Side-chain edits in a minibinder against a Flavobacteriales fibronectin type III domain-containing protein

The target, from a Flavobacteriales bacterium and possibly only part of the full protein, had the sequence: MKLGLTGLPATGLVAKAQALHDNVNGNPAFPNPVPTPAAFQTLVDELVAKNAAVEANRGRREYRERDTAEAALVEAVKQWAGYVQMASAGDATVIKSSGFEVVDRGGPVGELAPPRNLGTRVTNMEGRVSLRWQREDGCDMHHVYMSSSNDPFTWQLIGVTTKSRFDVDQLEPGRFYWFAVSAIGAAGESSRSEPCRAMAAA

The starting binder, 77 residues long, had the sequence: SRYLDEFRRDYDEFVRRRREDGYYELQDILYQVRDFLDDVGEYDLANLLYDVINGRLSDEELDRAKERISRKIAEYQ

Here is the predicted structure of the unmutated complex.
Amino acid sequence: MKLGLTGLPATGLVAKAQALHDNVNGNPAFPNPVPTPAAFQTLVDELVAKNAAVEANRGRREYRERDTAEAALVEAVKQWAGYVQMASAGDATVIKSSGFEVVDRGGPVGELAPPRNLGTRVTNMEGRVSLRWQREDGCDMHHVYMSSSNDPFTWQLIGVTTKSRFDVDQLEPGRFYWFAVSAIGAAGESSRSEPCRAMAAA
Amino acid sequence: SRYLDEFRRDYDEFVRRRREDGYYELQDILYQVRDFLDDVGEYDLANLLYDVINGRLSDEELDRAKERISRKIAEYQ
Repeated sequence: MKLGLTGLPATGLVAKAQALHDNVNGNPAFPNPVPTPAAFQTLVDELVAKNAAVEANRGRREYRERDTAEAALVEAVKQWAGYVQMASAGDATVIKSSGFEVVDRGGPVGELAPPRNLGTRVTNMEGRVSLRWQREDGCDMHHVYMSSSNDPFTWQLIGVTTKSRFDVDQLEPGRFYWFAVSAIGAAGESSRSEPCRAMAAA
Repeated sequence: SRYLDEFRRDYDEFVRRRREDGYYELQDILYQVRDFLDDVGEYDLANLLYDVINGRLSDEELDRAKERISRKIAEYQ
């Protein structure tokens, strides 16, 4: 479960907090949240009022009061996150019913999924294969592998990138090559993607 | 930005013609926008646009994807 508060402006916090309130209030999975839904709503309403006061008069006092209301609401969100984690017993469906985000993987802690949908972009650059794929959550970078054969595959690491794309140059035109990509994150390296066969443009 | 007008124009044409082999010229701006979204950390939208390029979305999903991506591009003007 993650809070999603980093970099969120005060108006964005109001929207997020209002959604959390509406999902938790009256939800039988969360019978006794602390603070109560009424107290939580009061904090949301206070920040709404202070946001409006800042818009009406951009004085030092108005900004300070808005910052105070924001900090109080952030603390209440953290308290609810802890309560939801406890009350849900880690059940992703129960957590989602609160409006909090669930970590995507339900397997062993930190296991990273391989990149999906590895394919090629058509290009008119001779000897080039241009690779694209879909990034998975938790990926910091990718390893790109190539094999000049498929019976058996002889995977060699040919690149490292923080992007979800990679260009391979100076390949023999008209020859097939096979490619695979793995994701690397805090938990280590994922398995390789499904192989993608490609032919370098002539 | 320079992407927004070109994206809107070519997206609709690409969607209309995506079943015709050899229409890869129309996808050039779509790949440029996908790469841009990936570069700026909009990973969910980059993945969504890649699904568009590969023909993995229904017509309703295509309309929603166009709106989401166009709005995000407009923020980077």

The site spanned strand residues G119, R121, R132 and R165 of the target and its neighbouring loops, including N117, W133, Q134, R135, K163 and S164. Helix 2 of the binder faced the cluster of basic side chains, while helix 3 lay along N117 and the stretch from R132 to R135. Residues numbered above 100 always belong to the target, and all edits were in the binder. Every structure and binding outcome described here was predicted by computation, and none was measured. Each mutant was built from, and compared with, the baseline: the best design up to that point.

1. For the D28E, D39L mutant, the predicted affinity declined. On helix 2, E28 preserved the salt bridge to R121. D39, however, had paired with K163 and R165, whereas the leucine only grazed K163. Removing a carboxylate from beside these positive charges seemed the likelier cause, although the edits were not tested separately.

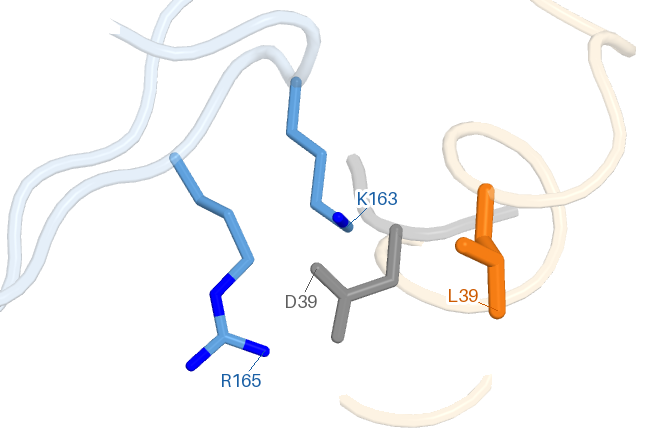
D39L beside target K163 and R165, with the old side chain gray, the new one orange and target residues blue. Only one of the repeated predictions is pictured each time, with dashes for its possible hydrogen bonds; some don't hold up in repeat predictions, and the text doesn't count them.

2. When R34Q and D38H were made, predicted recognition of the target deteriorated sharply. No reliable binding arrangement emerged, so only the old contacts could be read. R34 had hydrogen-bonded to S164 while lying close to the like charges of R132 and R165. D38 had formed a salt bridge with R135 and hydrogen-bonded to S164, including its backbone. A mostly neutral histidine would probably fill that role poorly.

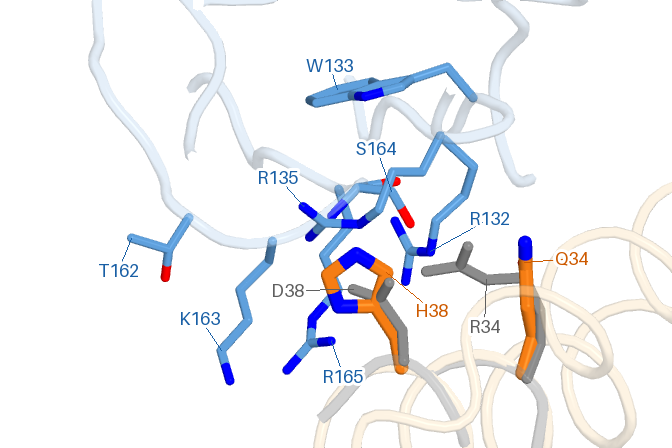
R34Q and D38H laid onto the baseline pose, near target R132, R135, S164 and R165.

3. The Y24W, Y50L mutant was predicted to be a worse binder than the baseline. Y24 had rested against V122, a contact tryptophan did not maintain. On helix 3, Y50 had lain across N117, R132, W133 and Q134 and hydrogen-bonded to the backbone of N117, G119 and R132. Leucine kept much of the packing but, lacking a hydroxyl, none of those bonds. The binder moved, gaining hydrogen bonds to N117 from its D51 and N54 and losing those to Q134 from N47 and D51.

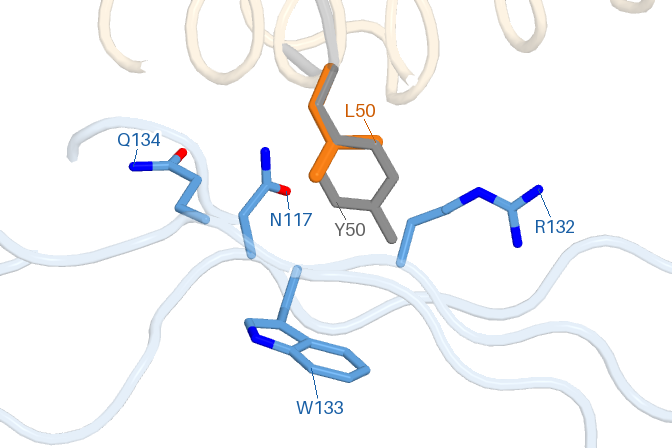
Y50L among target N117, R132, W133 and Q134, with the old binder laid onto the new pose.

4. For the Y50D, D51R mutant, the computed affinity fell steeply, and the binder could not be placed with confidence. Aspartate was presumably too short to reach the backbone groups that the tyrosine had engaged. D51 had hydrogen-bonded to Q134, and arginine there also brought positive charge toward an already basic site.

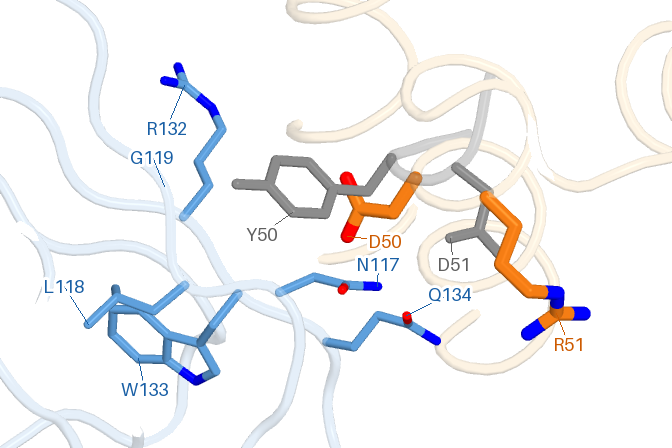
Y50D and D51R near target N117, G119, R132, W133 and Q134.

5. With Y31H and D35E in place, recognition was predicted to weaken. H31 lay against R121 and R132 as the tyrosine had, though with a smaller ring. The longer E35 still touched R165 but exchanged the salt bridge to R132 for one to R121 and lost a backbone hydrogen bond with R165. A new salt bridge from D38 to R165 apparently did not compensate.

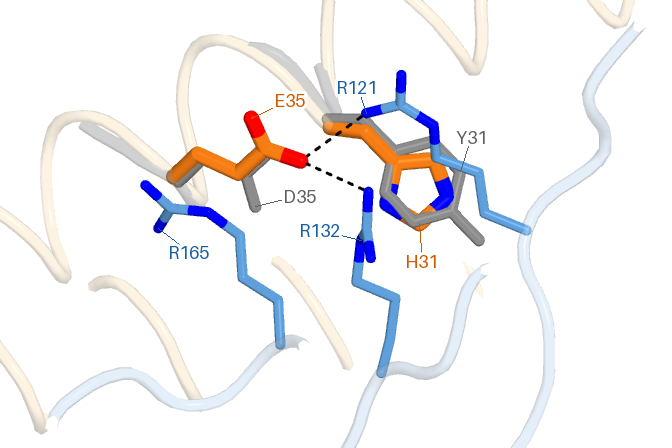
Y31H and D35E by target R121, R132 and R165, with the old binder laid onto the new pose.

6. The R34T, D35E mutant was modelled as a far worse binder than the baseline. Threonine removed the repulsion around R34, but also its hydrogen bond to S164, and made no lasting contact of its own. E35 bridged R121 and R132 as the binder settled into a different position. Relieving the charge clash was thus insufficient in this pairing, perhaps because position 34 also needed to reach the target.

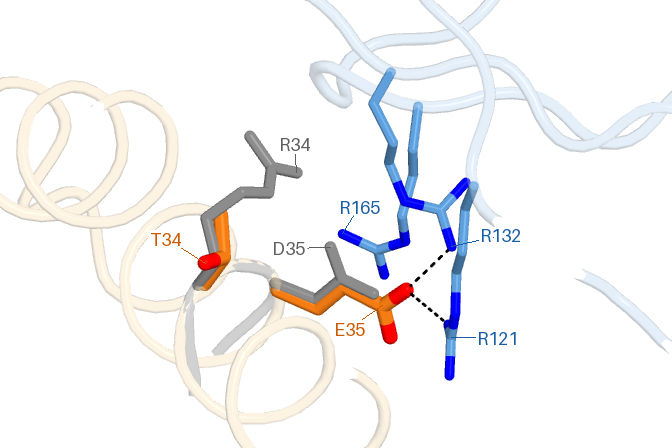
R34T and D35E by target R121, R132 and R165, with the old binder laid onto the new pose.

7. For the Y24V, D39W mutant, the expected affinity declined. Valine gave up the contact with V122, and tryptophan leaned on K163 without replacing the salt bridges to K163 and R165. As with leucine, the result suggested that hydrophobic bulk at position 39 was a poor substitute for charge, though the edit at 24 may have contributed.

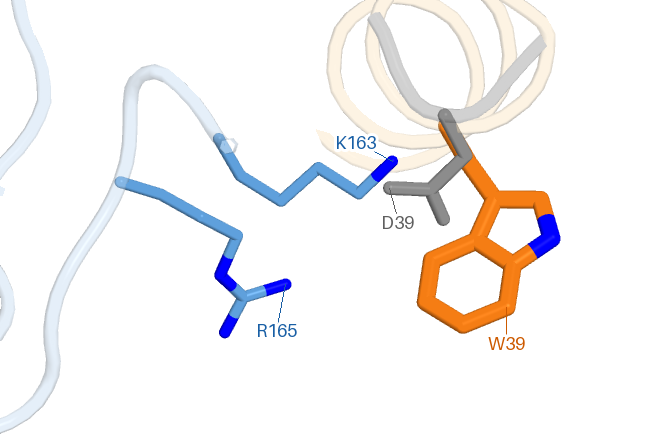
D39W beside target K163 and R165.

8. Once N47H and D51E were introduced, predicted recognition deteriorated severely, leaving no dependable model of the complex. N47 had sat against Q134 and made backbone hydrogen bonds with Q134 and R135, while D51 had also bonded to Q134. Both replacements were larger, so this part of helix 3 may have required short polar side chains to lie close to the loop.

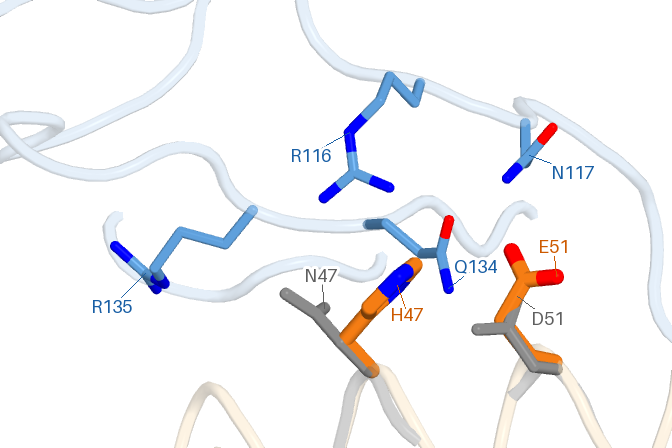
N47H and D51E laid onto the baseline pose, near target R116, N117, Q134 and R135.

9. The D28R, D35M mutant was predicted to bind far less well than the baseline, and its placement was uncertain. D28 had paired with R121, and D35 with R132. Reversing one charge and erasing the other probably left helix 2 badly matched to the arginines opposite.

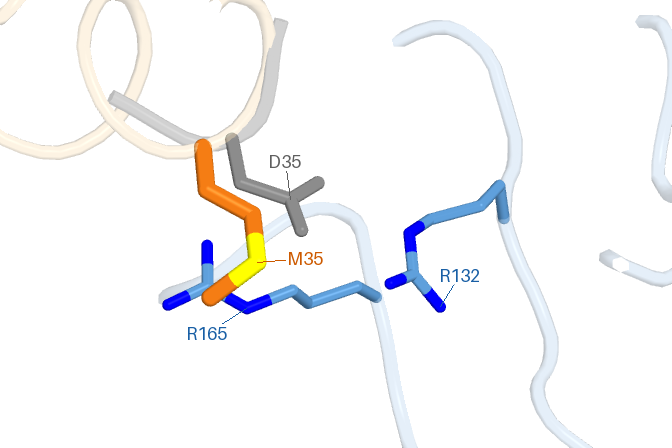
D35M laid onto the baseline pose, beside target R132 and R165.

10. For the D28E, Y50S mutant, the modelled affinity dropped. E28 again held its salt bridge to R121, whereas S50 touched only Q134 and made none of the tyrosine's backbone hydrogen bonds. Taken with the leucine mutant, this suggested that position 50 needed a hydroxyl carried on a long, flat side chain.

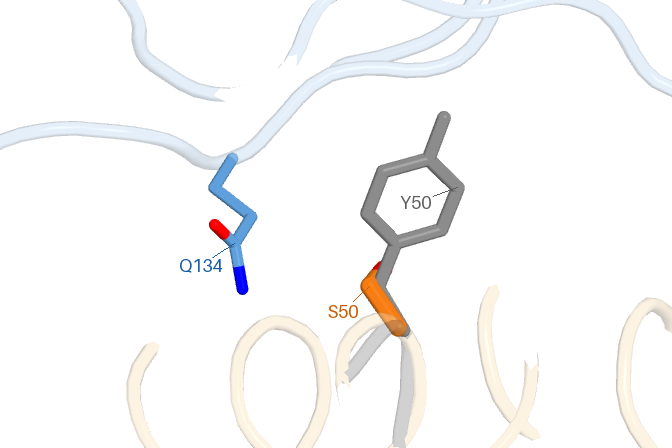
Y50S beside target Q134, with the old binder laid onto the new pose.

11. When Q27E and R34Y were made, predicted recognition improved, and this mutant became the baseline. Q27 had made no consistent contact, but E27 joined D28 in pairing with R121. Y34 removed a positive charge from beside R132 and R165, lay against R132, and hydrogen-bonded to the backbone of W133 and S164. D38 also gained a salt bridge to R165. Unlike threonine, tyrosine both relieved the repulsion and reached the target, although its share of the gain could not be separated from that of E27.

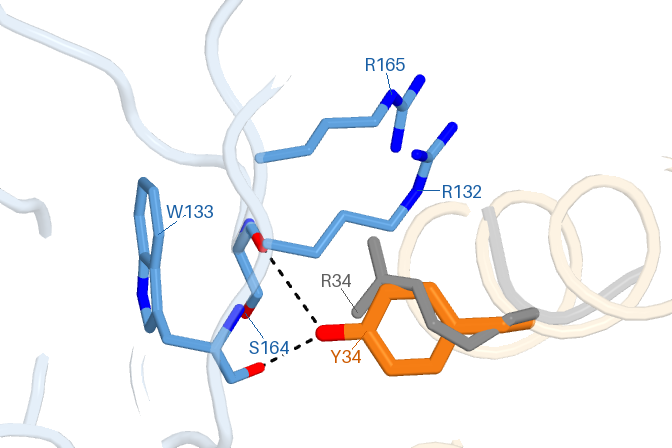
R34Y among target R132, W133, S164 and R165.

12. The R19G, Q32D mutant was computed to be a better binder than the baseline, and both edits were carried forward. Neither position 19, in a loop, nor position 32, on helix 2, touched the target consistently before or after, so the contacts did not explain the gain. Both edits made the binder more negative, which may have suited the basic site.

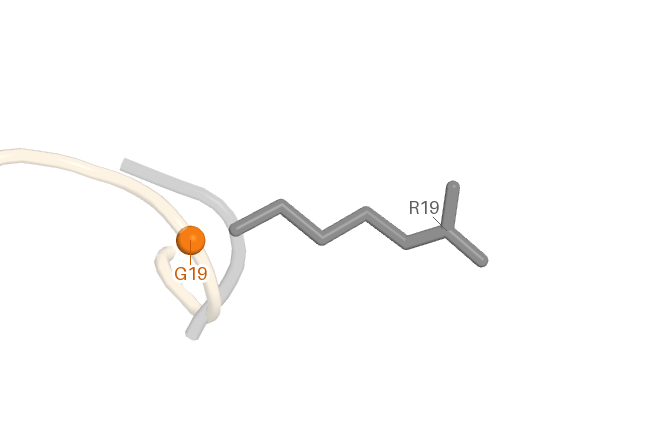
R19G, with no target residue close enough to be drawn.

13. For the D38Q, D39E mutant, the predicted affinity declined steeply, and no trustworthy pose was found. In the baseline, D38 had bridged R135 and R165 and bonded to S164, while D39 had paired with K163 and R165. Since E39 retained its charge, neutralising position 38 was the more plausible cause, though both side chains were also lengthened.

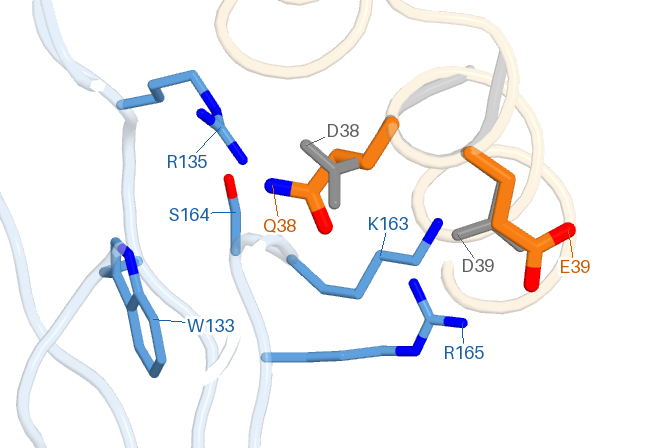
D38Q and D39E laid onto the baseline pose, near target R135, K163, S164 and R165.

14. With D35V and D51E, modelled recognition deteriorated greatly. Valine still touched R165 but could not keep the aspartate's salt bridges to R132 and R165. E51 left Q134 and rested against the target's G7. The binder shifted, and Y50 lost its hydrogen bond to the G119 backbone, so the disturbance extended beyond the edited residues.

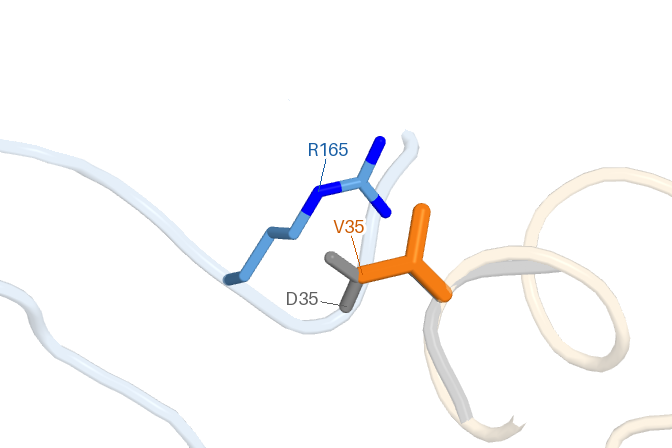
D35V beside target R165, with the old binder laid onto the new pose.

15. The Y34H, D38Q mutant was predicted to be a much worse binder than the baseline. The shorter H34 only brushed R132 and no longer bonded to the backbone of W133 or S164. Q38 kept a hydrogen bond to the S164 backbone and formed one with R165, but the salt bridges to R135 and R165 were gone. The binder was displaced, again separating Y50 from G119. Hydrogen bonding at 38 seemed unable to replace charge, at least without Y34.

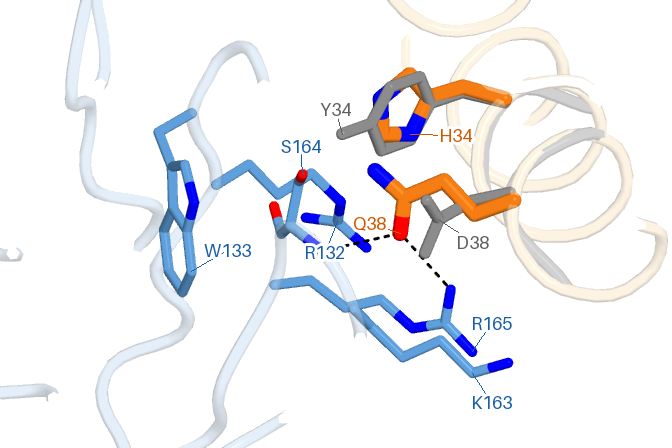
Y34H and D38Q near target R132, W133, S164 and R165, with the old binder laid onto the new pose.

The best design overall was mutant 12, which carried R19G, Q27E, Q32D and R34Y. It was predicted to bind far better than the starting design, with a confidently modelled interface.

Its sequence was: SRYLDEFRRDYDEFVRRRGEDGYYELEDILYDVYDFLDDVGEYDLANLLYDVINGRLSDEELDRAKERISRKIAEYQ

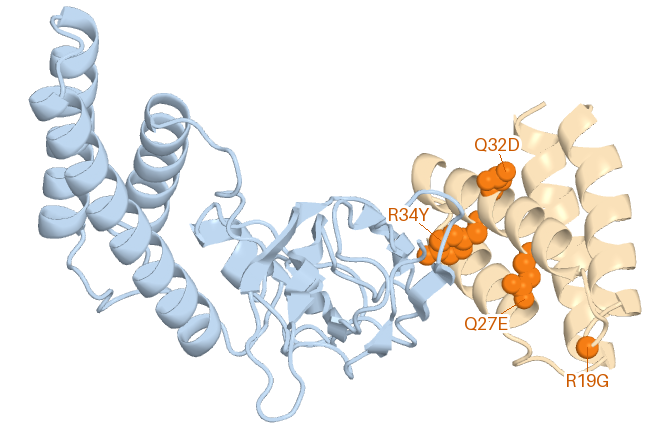
The final complex, with the target pale blue, the binder pale orange and the side chains that differ from the start as orange spheres.

Because all edits came in pairs, the preferences at single positions remained inferences. On helix 2, the predictions favored an acidic face: carboxylates at 27 and 28 for R121, and aspartates at 35, 38 and 39 for R132, R135, K163 and R165. They favored tyrosines at 31, 34 and 50 to lie against the arginines, with those at 34 and 50 also hydrogen-bonding to the target's backbone. On helix 3, short polar residues, N47 and D51, suited the loop around Q134. The changes to avoid were adding positive charge, neutralising the interface aspartates, shrinking the tyrosines, and lengthening the side chains at 35, 47 or 51.